Substitutions in a minibinder against a Flavobacterium DUF2383 protein

The starting design is a 69-residue minibinder that lays three helices against a helical face of its target, a DUF2383 domain-containing protein from Flavobacterium. All structures and binding outcomes here are computed, not measured.

Target sequence: MNPEIAINVLNSFIIINNDRIERYKVASRDITNYSLKKAFENFQKTSQKCKMELSKEIIKLGGTPLQDKSSFNSVSKFWLAVKNNFIYKDIKKLISSCEINENEVMKTYYDTIYSNRDLLTDNQQLMLSEQYFSINTEHYEIKSFKDNFFISAV

Starting design: DKEKKERLKRFTKKVLSYPTETLEEMLEFFKNRLEERGDDDNGSFAKELRKYIKVVKKLLKKNKKKKKQ

Predicted complex (target, then binder):
Amino acid sequence: MNPEIAINVLNSFIIINNDRIERYKVASRDITNYSLKKAFENFQKTSQKCKMELSKEIIKLGGTPLQDKSSFNSVSKFWLAVKNNFIYKDIKKLISSCEINENEVMKTYYDTIYSNRDLLTDNQQLMLSEQYFSINTEHYEIKSFKDNFFISAV
Amino acid sequence: DKEKKERLKRFTKKVLSYPTETLEEMLEFFKNRLEERGDDDNGSFAKELRKYIKVVKKLLKKNKKKKKQ
């Protein structure tokens, strides 16, 4: 087993979760809808838990977790999208942007697990799969909010 | 072994709150991973996948009964 490859794969998920935390932190700042704000806070907590699990596994492998690293491009693109919607007060565009980002996270999780399945231990694969479905559940919450706001906007 | 049992226990508890859509995707995901390993694979990971599949199937069956009401 080559632990350097596994460490690099696990750290890529820390970066994804750091980006996710920052996106929802920014998105929640200007939201007045209590249910949506609480959901965004819970999504941040989910990604923090994922990071804790990833960090623990990286340390077991002798690696160093990228605790505070994020993809500046991903966060910057999302921040610009939120800034444009913020001036416009268009909650529907904010939710749609979140949904797009969640789809990208889910695709990256799925593709990365699949591509590296032979390089990861059973426990690592199960941990990542469980994280994937935690995020997938929250993706369905975003879709539910999107449907509610489209209906309520009449 | 002890870690595997604890992980399955936590998983079982967590999926109780998952919507049917996620459970259906989860079942298909685990089945596909098991299929990739071959039908007669009795290795450690295949055994764990079957345990996870059993948990998800049980919950899906329970949810279908509720819808019939």

From the binder's first helix, Arg7 forms a salt bridge with the target's Glu130. Tyr18 in the following loop and Thr22, Met26 and Phe29 in the second helix gather around the target's Phe133. The third helix rests Phe45 and Tyr52 against the target's Leu126. Each design below alters the baseline, meaning the best binder so far, and is compared with it.

1. Q: How does changing Met26 to Gln and Glu36 to Arg affect affinity for the target? A: It probably lowers it sharply. Both substitutions lie in the second helix. Gln26 loses methionine's contact with the target's Phe133, while Arg36 gives up a salt bridge to the target's Arg117 and only grazes its Tyr114. The binder also shifts position. Either the added polarity or the reversed charge could be responsible.

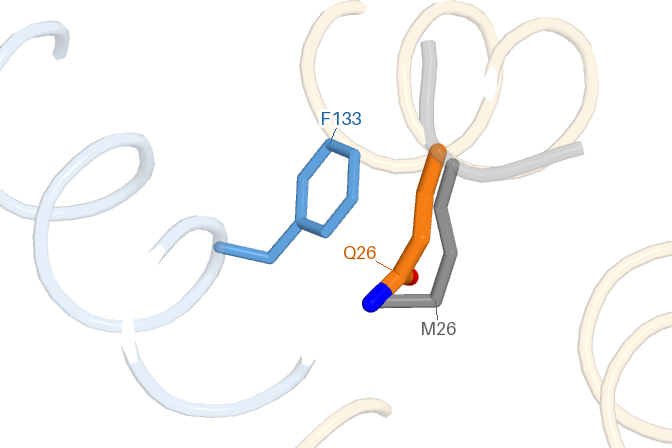
Met26 to Gln beside the target's Phe133, with the old side chain gray, the new one orange and target residues blue. Here and below, any dashes link polar atoms that lie close in one sampled model; the text follows the consensus of the predictions, so the two can differ.

2. Q: Does Asn42 to Arg confer improved recognition of the target? A: No; predicted recognition is about the same. Neither side chain makes lasting contact with the target from this loop position. The binder's Arg33 loses a hydrogen bond to the target's Gln125 at no apparent cost, and the baseline stays.

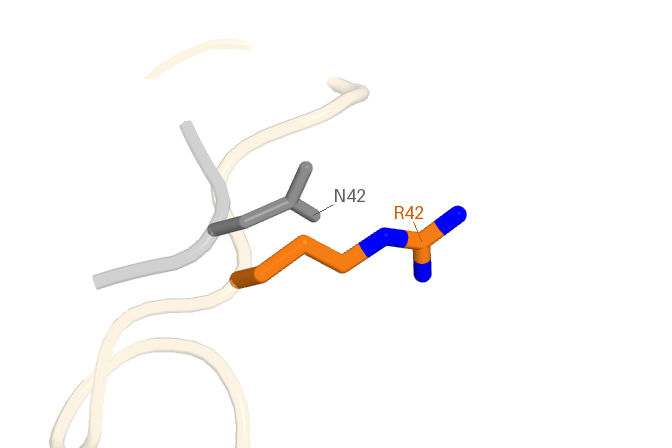
Asn42 to Arg, with no target residue near enough to draw.

3. Q: Might the Met26 to Ala variant be expected to bind the target more poorly? A: No; it should bind better. Alanine still touches the target's Phe133, and the binder's Phe11 now reaches that ring too. The binder's Thr22 and Glu25 gain hydrogen bonds to the target's Thr137 backbone and Tyr132, respectively, though some other bonds lapse. A small nonpolar side chain may let its neighbors settle around the ring. Ala26 joins the baseline.

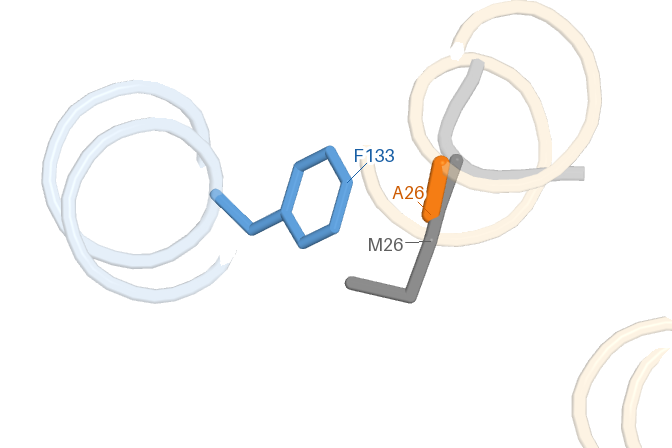
Met26 to Ala beside the target's Phe133.

4. Q: How does Lys4 to Leu change affinity for the target? A: It probably lowers it a great deal. In the first helix, lysine just brushes the target's Asp122, whereas leucine sits against its Asn123. Removing a positive charge near an aspartate may outweigh that new contact. The binder's Glu3 also ends up near the target's like-charged Glu57.

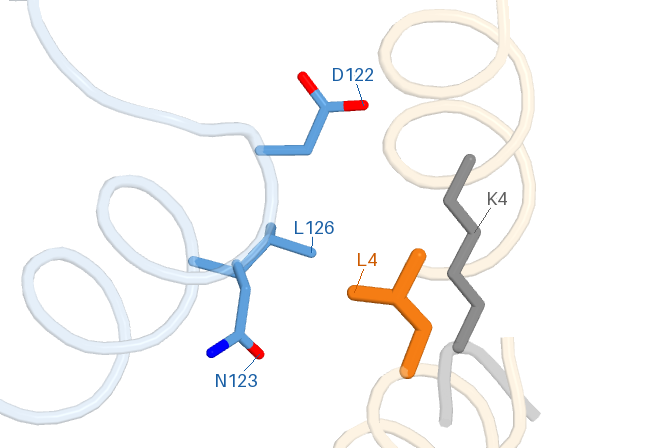
Lys4 to Leu near the target's Asp122, Asn123 and Leu126.

5. Q: Does pairing Thr22 to Ser with Glu25 to Tyr improve recognition of the target? A: No, predicted recognition worsens greatly. In the second helix, serine still hydrogen-bonds to the target's Thr137 but loses threonine's contacts with Phe133 and Asn136. Tyr25 keeps glutamate's partners, the target's Tyr132 and Asn136. The missing threonine methyl group is a plausible cause, but this design cannot separate the two substitutions.

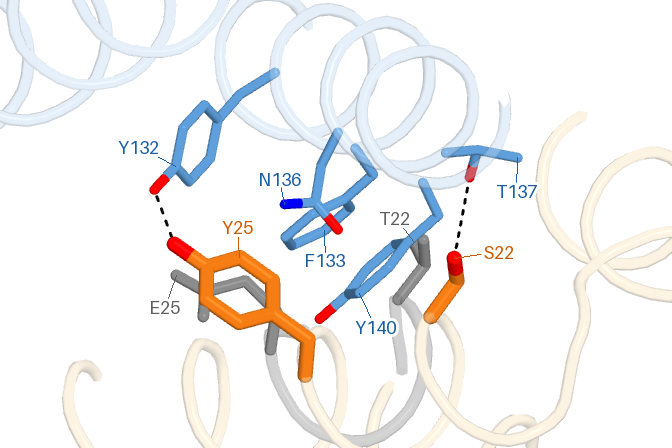
Thr22 to Ser and Glu25 to Tyr beside the target's Tyr132, Phe133, Asn136 and Thr137.

6. Q: Might the Tyr18 to Trp variant be expected to bind more poorly? A: Yes, much poorer binding is expected. Either loop residue lies against the target's Phe133, but with tryptophan the binder's Phe11 loses touch with that ring, and nearby hydrogen bonds rearrange. The larger side chain may crowd the site, though the contacts leave the cause uncertain.

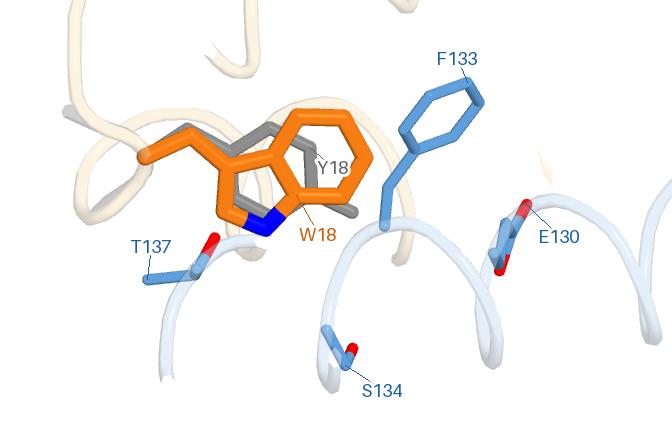
Tyr18 to Trp near the target's Glu130, Phe133, Ser134 and Thr137.

7. Q: How does Lys4 to Arg change affinity for the target? A: It probably leaves it about unchanged. Like lysine, arginine only skims the target's Asp122. Set beside the leucine result, this suggests that position 4 favors a positive, water-friendly side chain. The baseline keeps Lys4.

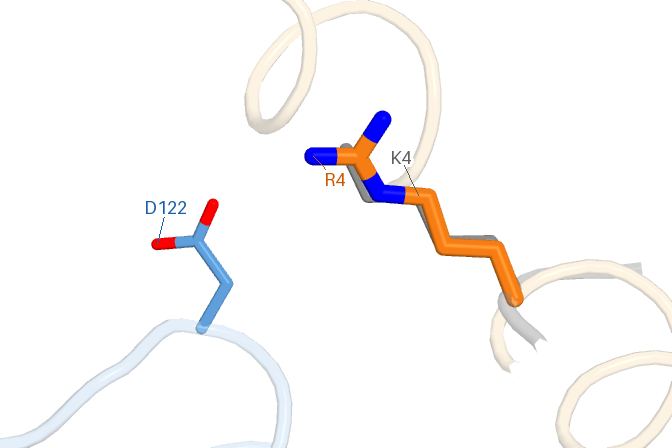
Lys4 to Arg near the target's Asp122.

8. Q: Does Ala26 to Gln confer improved recognition of the target? A: No, recognition is predicted to be far worse. Glutamine does reach the target's Phe133, but the binder's Glu25 parts from the target's Tyr132, and Thr22 loses its bond to the target's Thr137 backbone. With alanine ahead of both methionine and glutamine, this spot seems to suit something small and nonpolar.

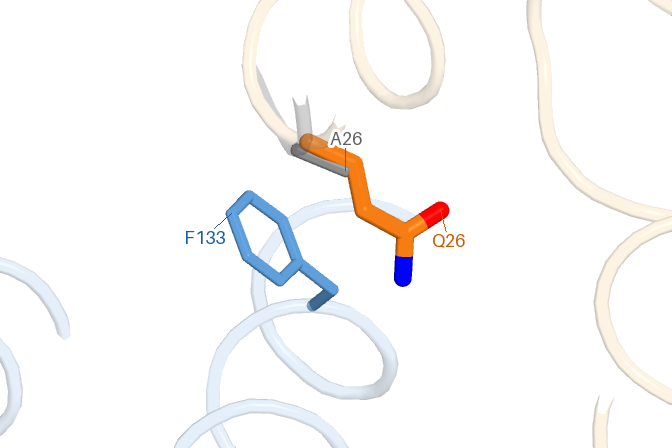
Ala26 to Gln beside the target's Phe133.

9. Q: Might the Arg33 to Leu variant be expected to bind more poorly? A: Yes, it should bind much more poorly. In the baseline, this second-helix arginine lies against the target's Tyr114. Leucine loses that contact and scarcely reaches the target's Arg117, while the binder's Arg37 now sits near that same positive charge. A short hydrophobic side chain may be a poor match for this largely polar patch.

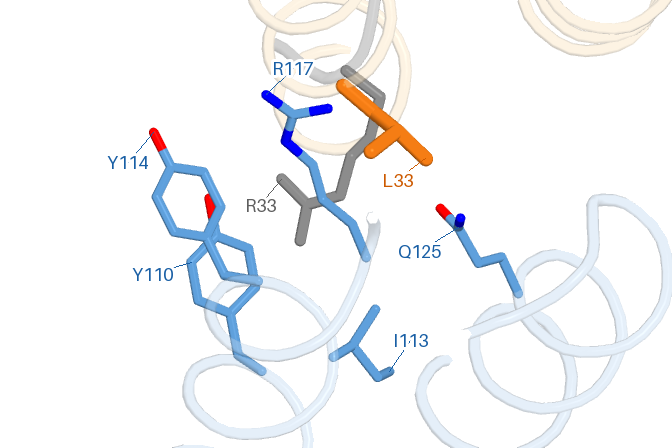
Arg33 to Leu near the target's Tyr114, Arg117 and Gln125.

10. Q: How does changing Glu3 to Phe and Lys14 to Glu affect affinity? A: It probably lowers it sharply. In the baseline's first helix, Glu3 forms a salt bridge with the target's Lys60, and Lys14 hydrogen-bonds to the target's Ser134 while lying near its Lys49. Phenylalanine cannot form that bridge. The variant cannot be placed reliably on the target, so its contacts are unknown and neither substitution can be singled out.

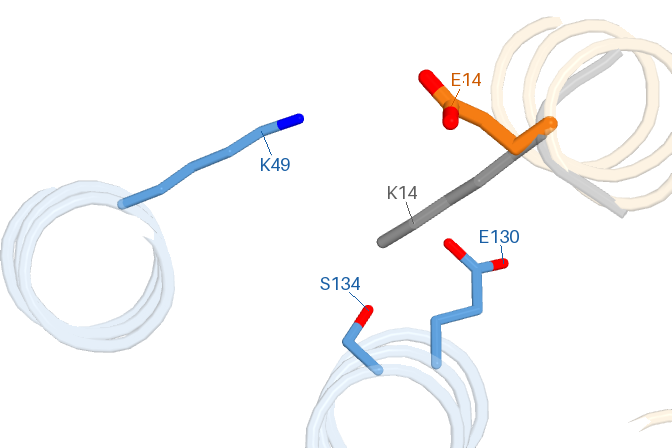
Lys14 to Glu, with the variant laid onto the baseline's pose, near the target's Lys49, Glu130 and Ser134.

11. Q: Does Glu21 to Asp confer improved recognition of the target? A: No, predicted recognition falls steeply. Both acids touch the target's Tyr140 from the start of the second helix, and the few hydrogen bonds lost elsewhere do not clearly explain the drop. Aspartate's shorter reach or weaker preference for helices may contribute.

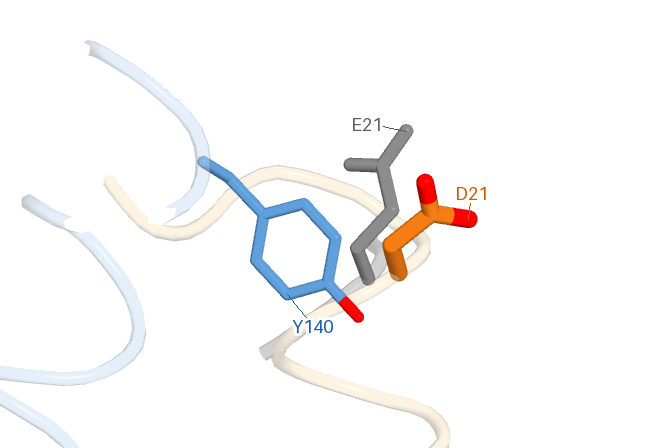
Glu21 to Asp beside the target's Tyr140.

12. Q: Might a variant with Phe29 to Leu and Phe30 to Leu be expected to bind more poorly? A: Yes, far poorer binding is expected. In the baseline's second helix, Phe29 spans the target's Tyr110, Ile113, Ser129, Tyr132 and Phe133, and Phe30 also meets Phe133. With both leucines, the prediction gives no trustworthy binding arrangement. Leucine is hydrophobic too, so the size and flatness of at least one ring may matter.

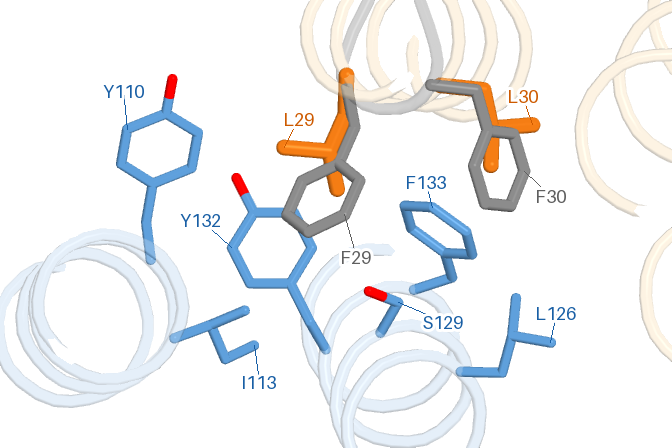
Phe29 to Leu and Phe30 to Leu near the target's Tyr110, Ile113, Ser129, Tyr132 and Phe133.

13. Q: How does changing Phe30 to Tyr and Arg37 to Lys affect affinity? A: It probably raises it. Tyr30 keeps a ring against the target's Phe133 and adds both packing and a hydrogen bond with its Ser129. At position 37, further along the second helix, neither residue holds onto the target. The binder's Glu25 now bonds to the target's Asn136 and Tyr140, while Thr22 lets go of the target's Thr137. Tyrosine's hydroxyl is the likelier source of the gain, but it is not tested alone. Both substitutions enter the baseline.

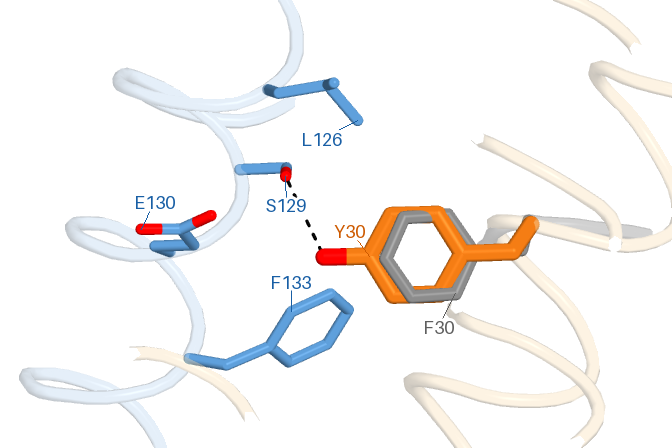
Phe30 to Tyr near the target's Leu126, Ser129, Glu130 and Phe133.

14. Q: Does Thr22 to Ala confer improved recognition of the target? A: No, predicted recognition is much worse. Threonine nestles against the target's Phe133 and Asn136 and hydrogen-bonds to the latter, whereas alanine touches only the target's Tyr140. Together with the serine design, this suggests that threonine's branched shape and hydroxyl may both be useful.

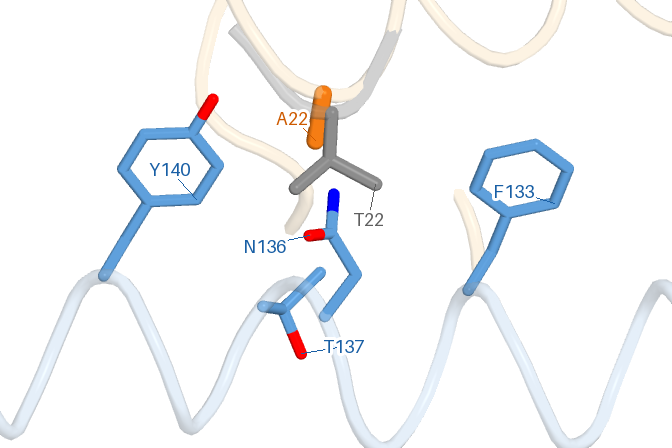
Thr22 to Ala among the target's Phe133, Asn136, Thr137 and Tyr140.

15. Q: Might a variant with Tyr18 to Trp and Thr22 to Ala be expected to bind more poorly? A: Yes, it should bind far more poorly. Trp18 keeps tyrosine's contact with the target's Phe133 and extends to Thr137, but Ala22 again abandons the target's Phe133 and Asn136. Each substitution has fared badly alone, and the bigger ring does not appear to compensate for the smaller neighbor.

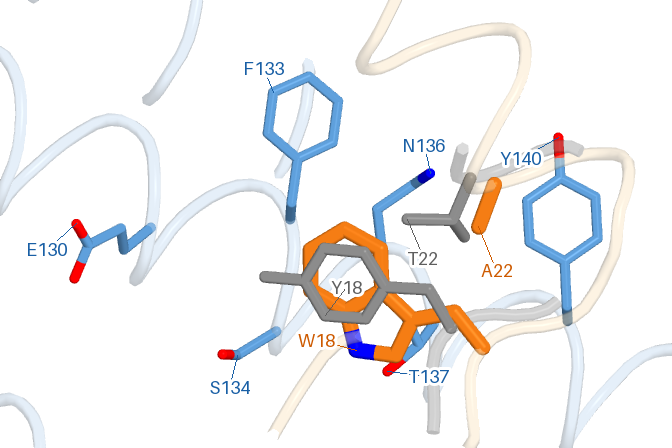
Tyr18 to Trp and Thr22 to Ala near the target's Phe133, Asn136, Thr137 and Tyr140.

16. Q: How does changing Pro19 to Asn and Thr22 to Ala affect affinity? A: It probably lowers it greatly. The loop's proline rests against the target's Thr137 and Tyr140, and asparagine keeps only Tyr140. Ala22 once more lacks threonine's hold on the target's Phe133 and Asn136, and that substitution alone is enough for a large predicted loss.

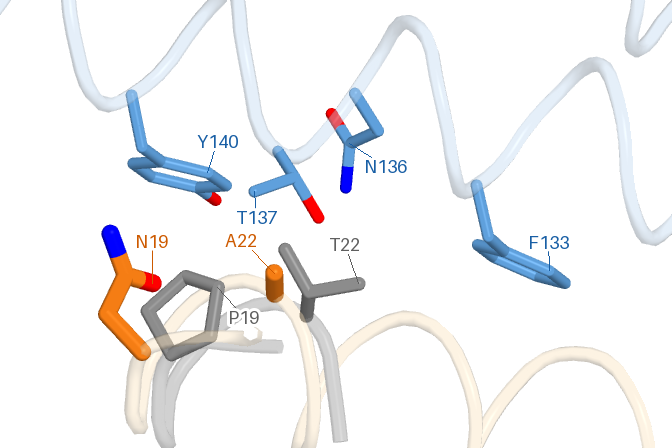
Pro19 to Asn and Thr22 to Ala near the target's Phe133, Asn136, Thr137 and Tyr140.

17. Q: Does Pro19 to Asn alone confer improved recognition of the target? A: No; predicted recognition is essentially unaffected. Asparagine stays against the target's Tyr140 and trades proline's packing with Thr137 for hydrogen bonds. The binder's Arg7 loses its salt bridge to the target's Glu130, but the binder's Arg10 takes it over. This points to Ala22 as the main problem in the previous design. The baseline keeps Pro19.

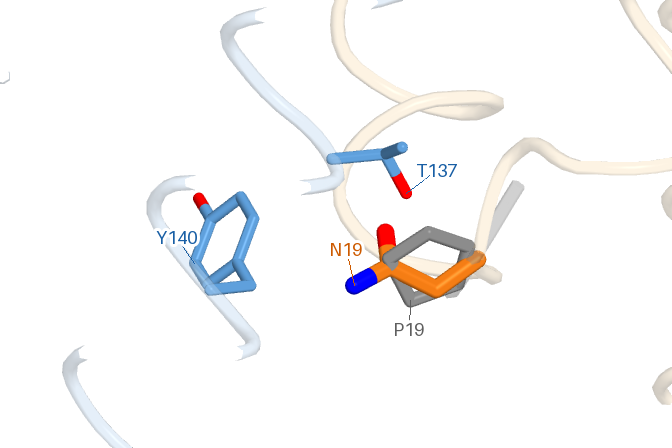
Pro19 to Asn beside the target's Thr137 and Tyr140.

18. Q: Might a variant with Ala26 to Met and Phe45 to Lys be expected to bind more poorly? A: Yes, much poorer binding is expected. Met26 touches the target's Phe133 as alanine does. In the third helix, Phe45 covers the target's Asp122, Gln125 and Leu126, while lysine reaches only Asp122. Methionine has already trailed alanine, and uncovering the hydrophobic Leu126 may add to the loss, though the lysine is not tested alone.

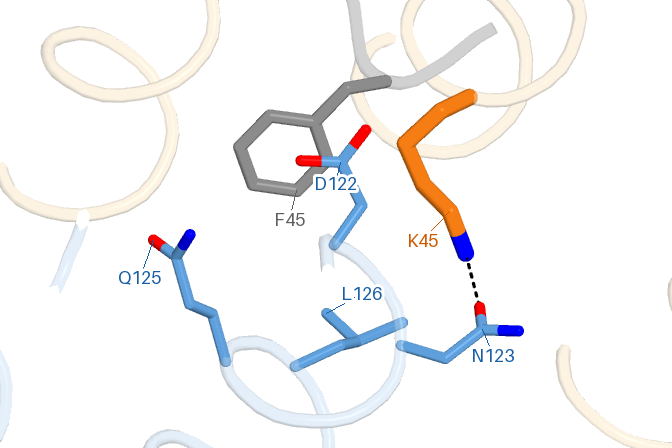
Phe45 to Lys near the target's Asp122, Asn123, Gln125 and Leu126.

The best overall is design 13, which carries Met26 to Ala, Phe30 to Tyr and Arg37 to Lys. It is predicted to bind far better than the starting design, and its interface is modelled with confidence.

Final design: DKEKKERLKRFTKKVLSYPTETLEEALEFYKNRLEEKGDDDNGSFAKELRKYIKVVKKLLKKNKKKKKQ

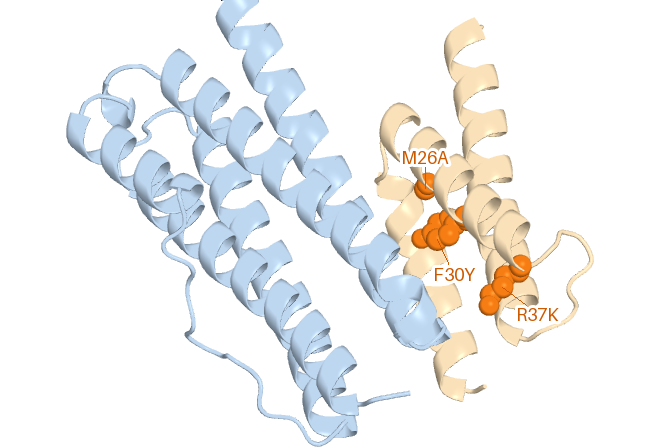
The whole final complex, with the target pale blue, the binder pale orange and side chains that differ from the start as orange spheres.

What does this target want from a binder? Above all, the predictions favor a close fit around the target's Phe133: tyrosine at binder position 18, threonine at 22, a small alanine at 26 and aromatic rings at 29 and 30, where Tyr30 can also bond to the target's Ser129. Around that center, they favor keeping the binder's Glu21 against the target's Tyr140, a positive side chain at 4 and arginine at 33. The binder's Phe45 over the target's Leu126 and the salt bridges from Glu3 and Glu36 also look worth keeping, though they are changed only in paired substitutions. Binder positions 19 and 42 tolerate the alternatives tried.

The predictions argue against enlarging positions 18 or 26, trimming 21 or 22, putting leucine at 4 or 33, and removing both rings at 29 and 30.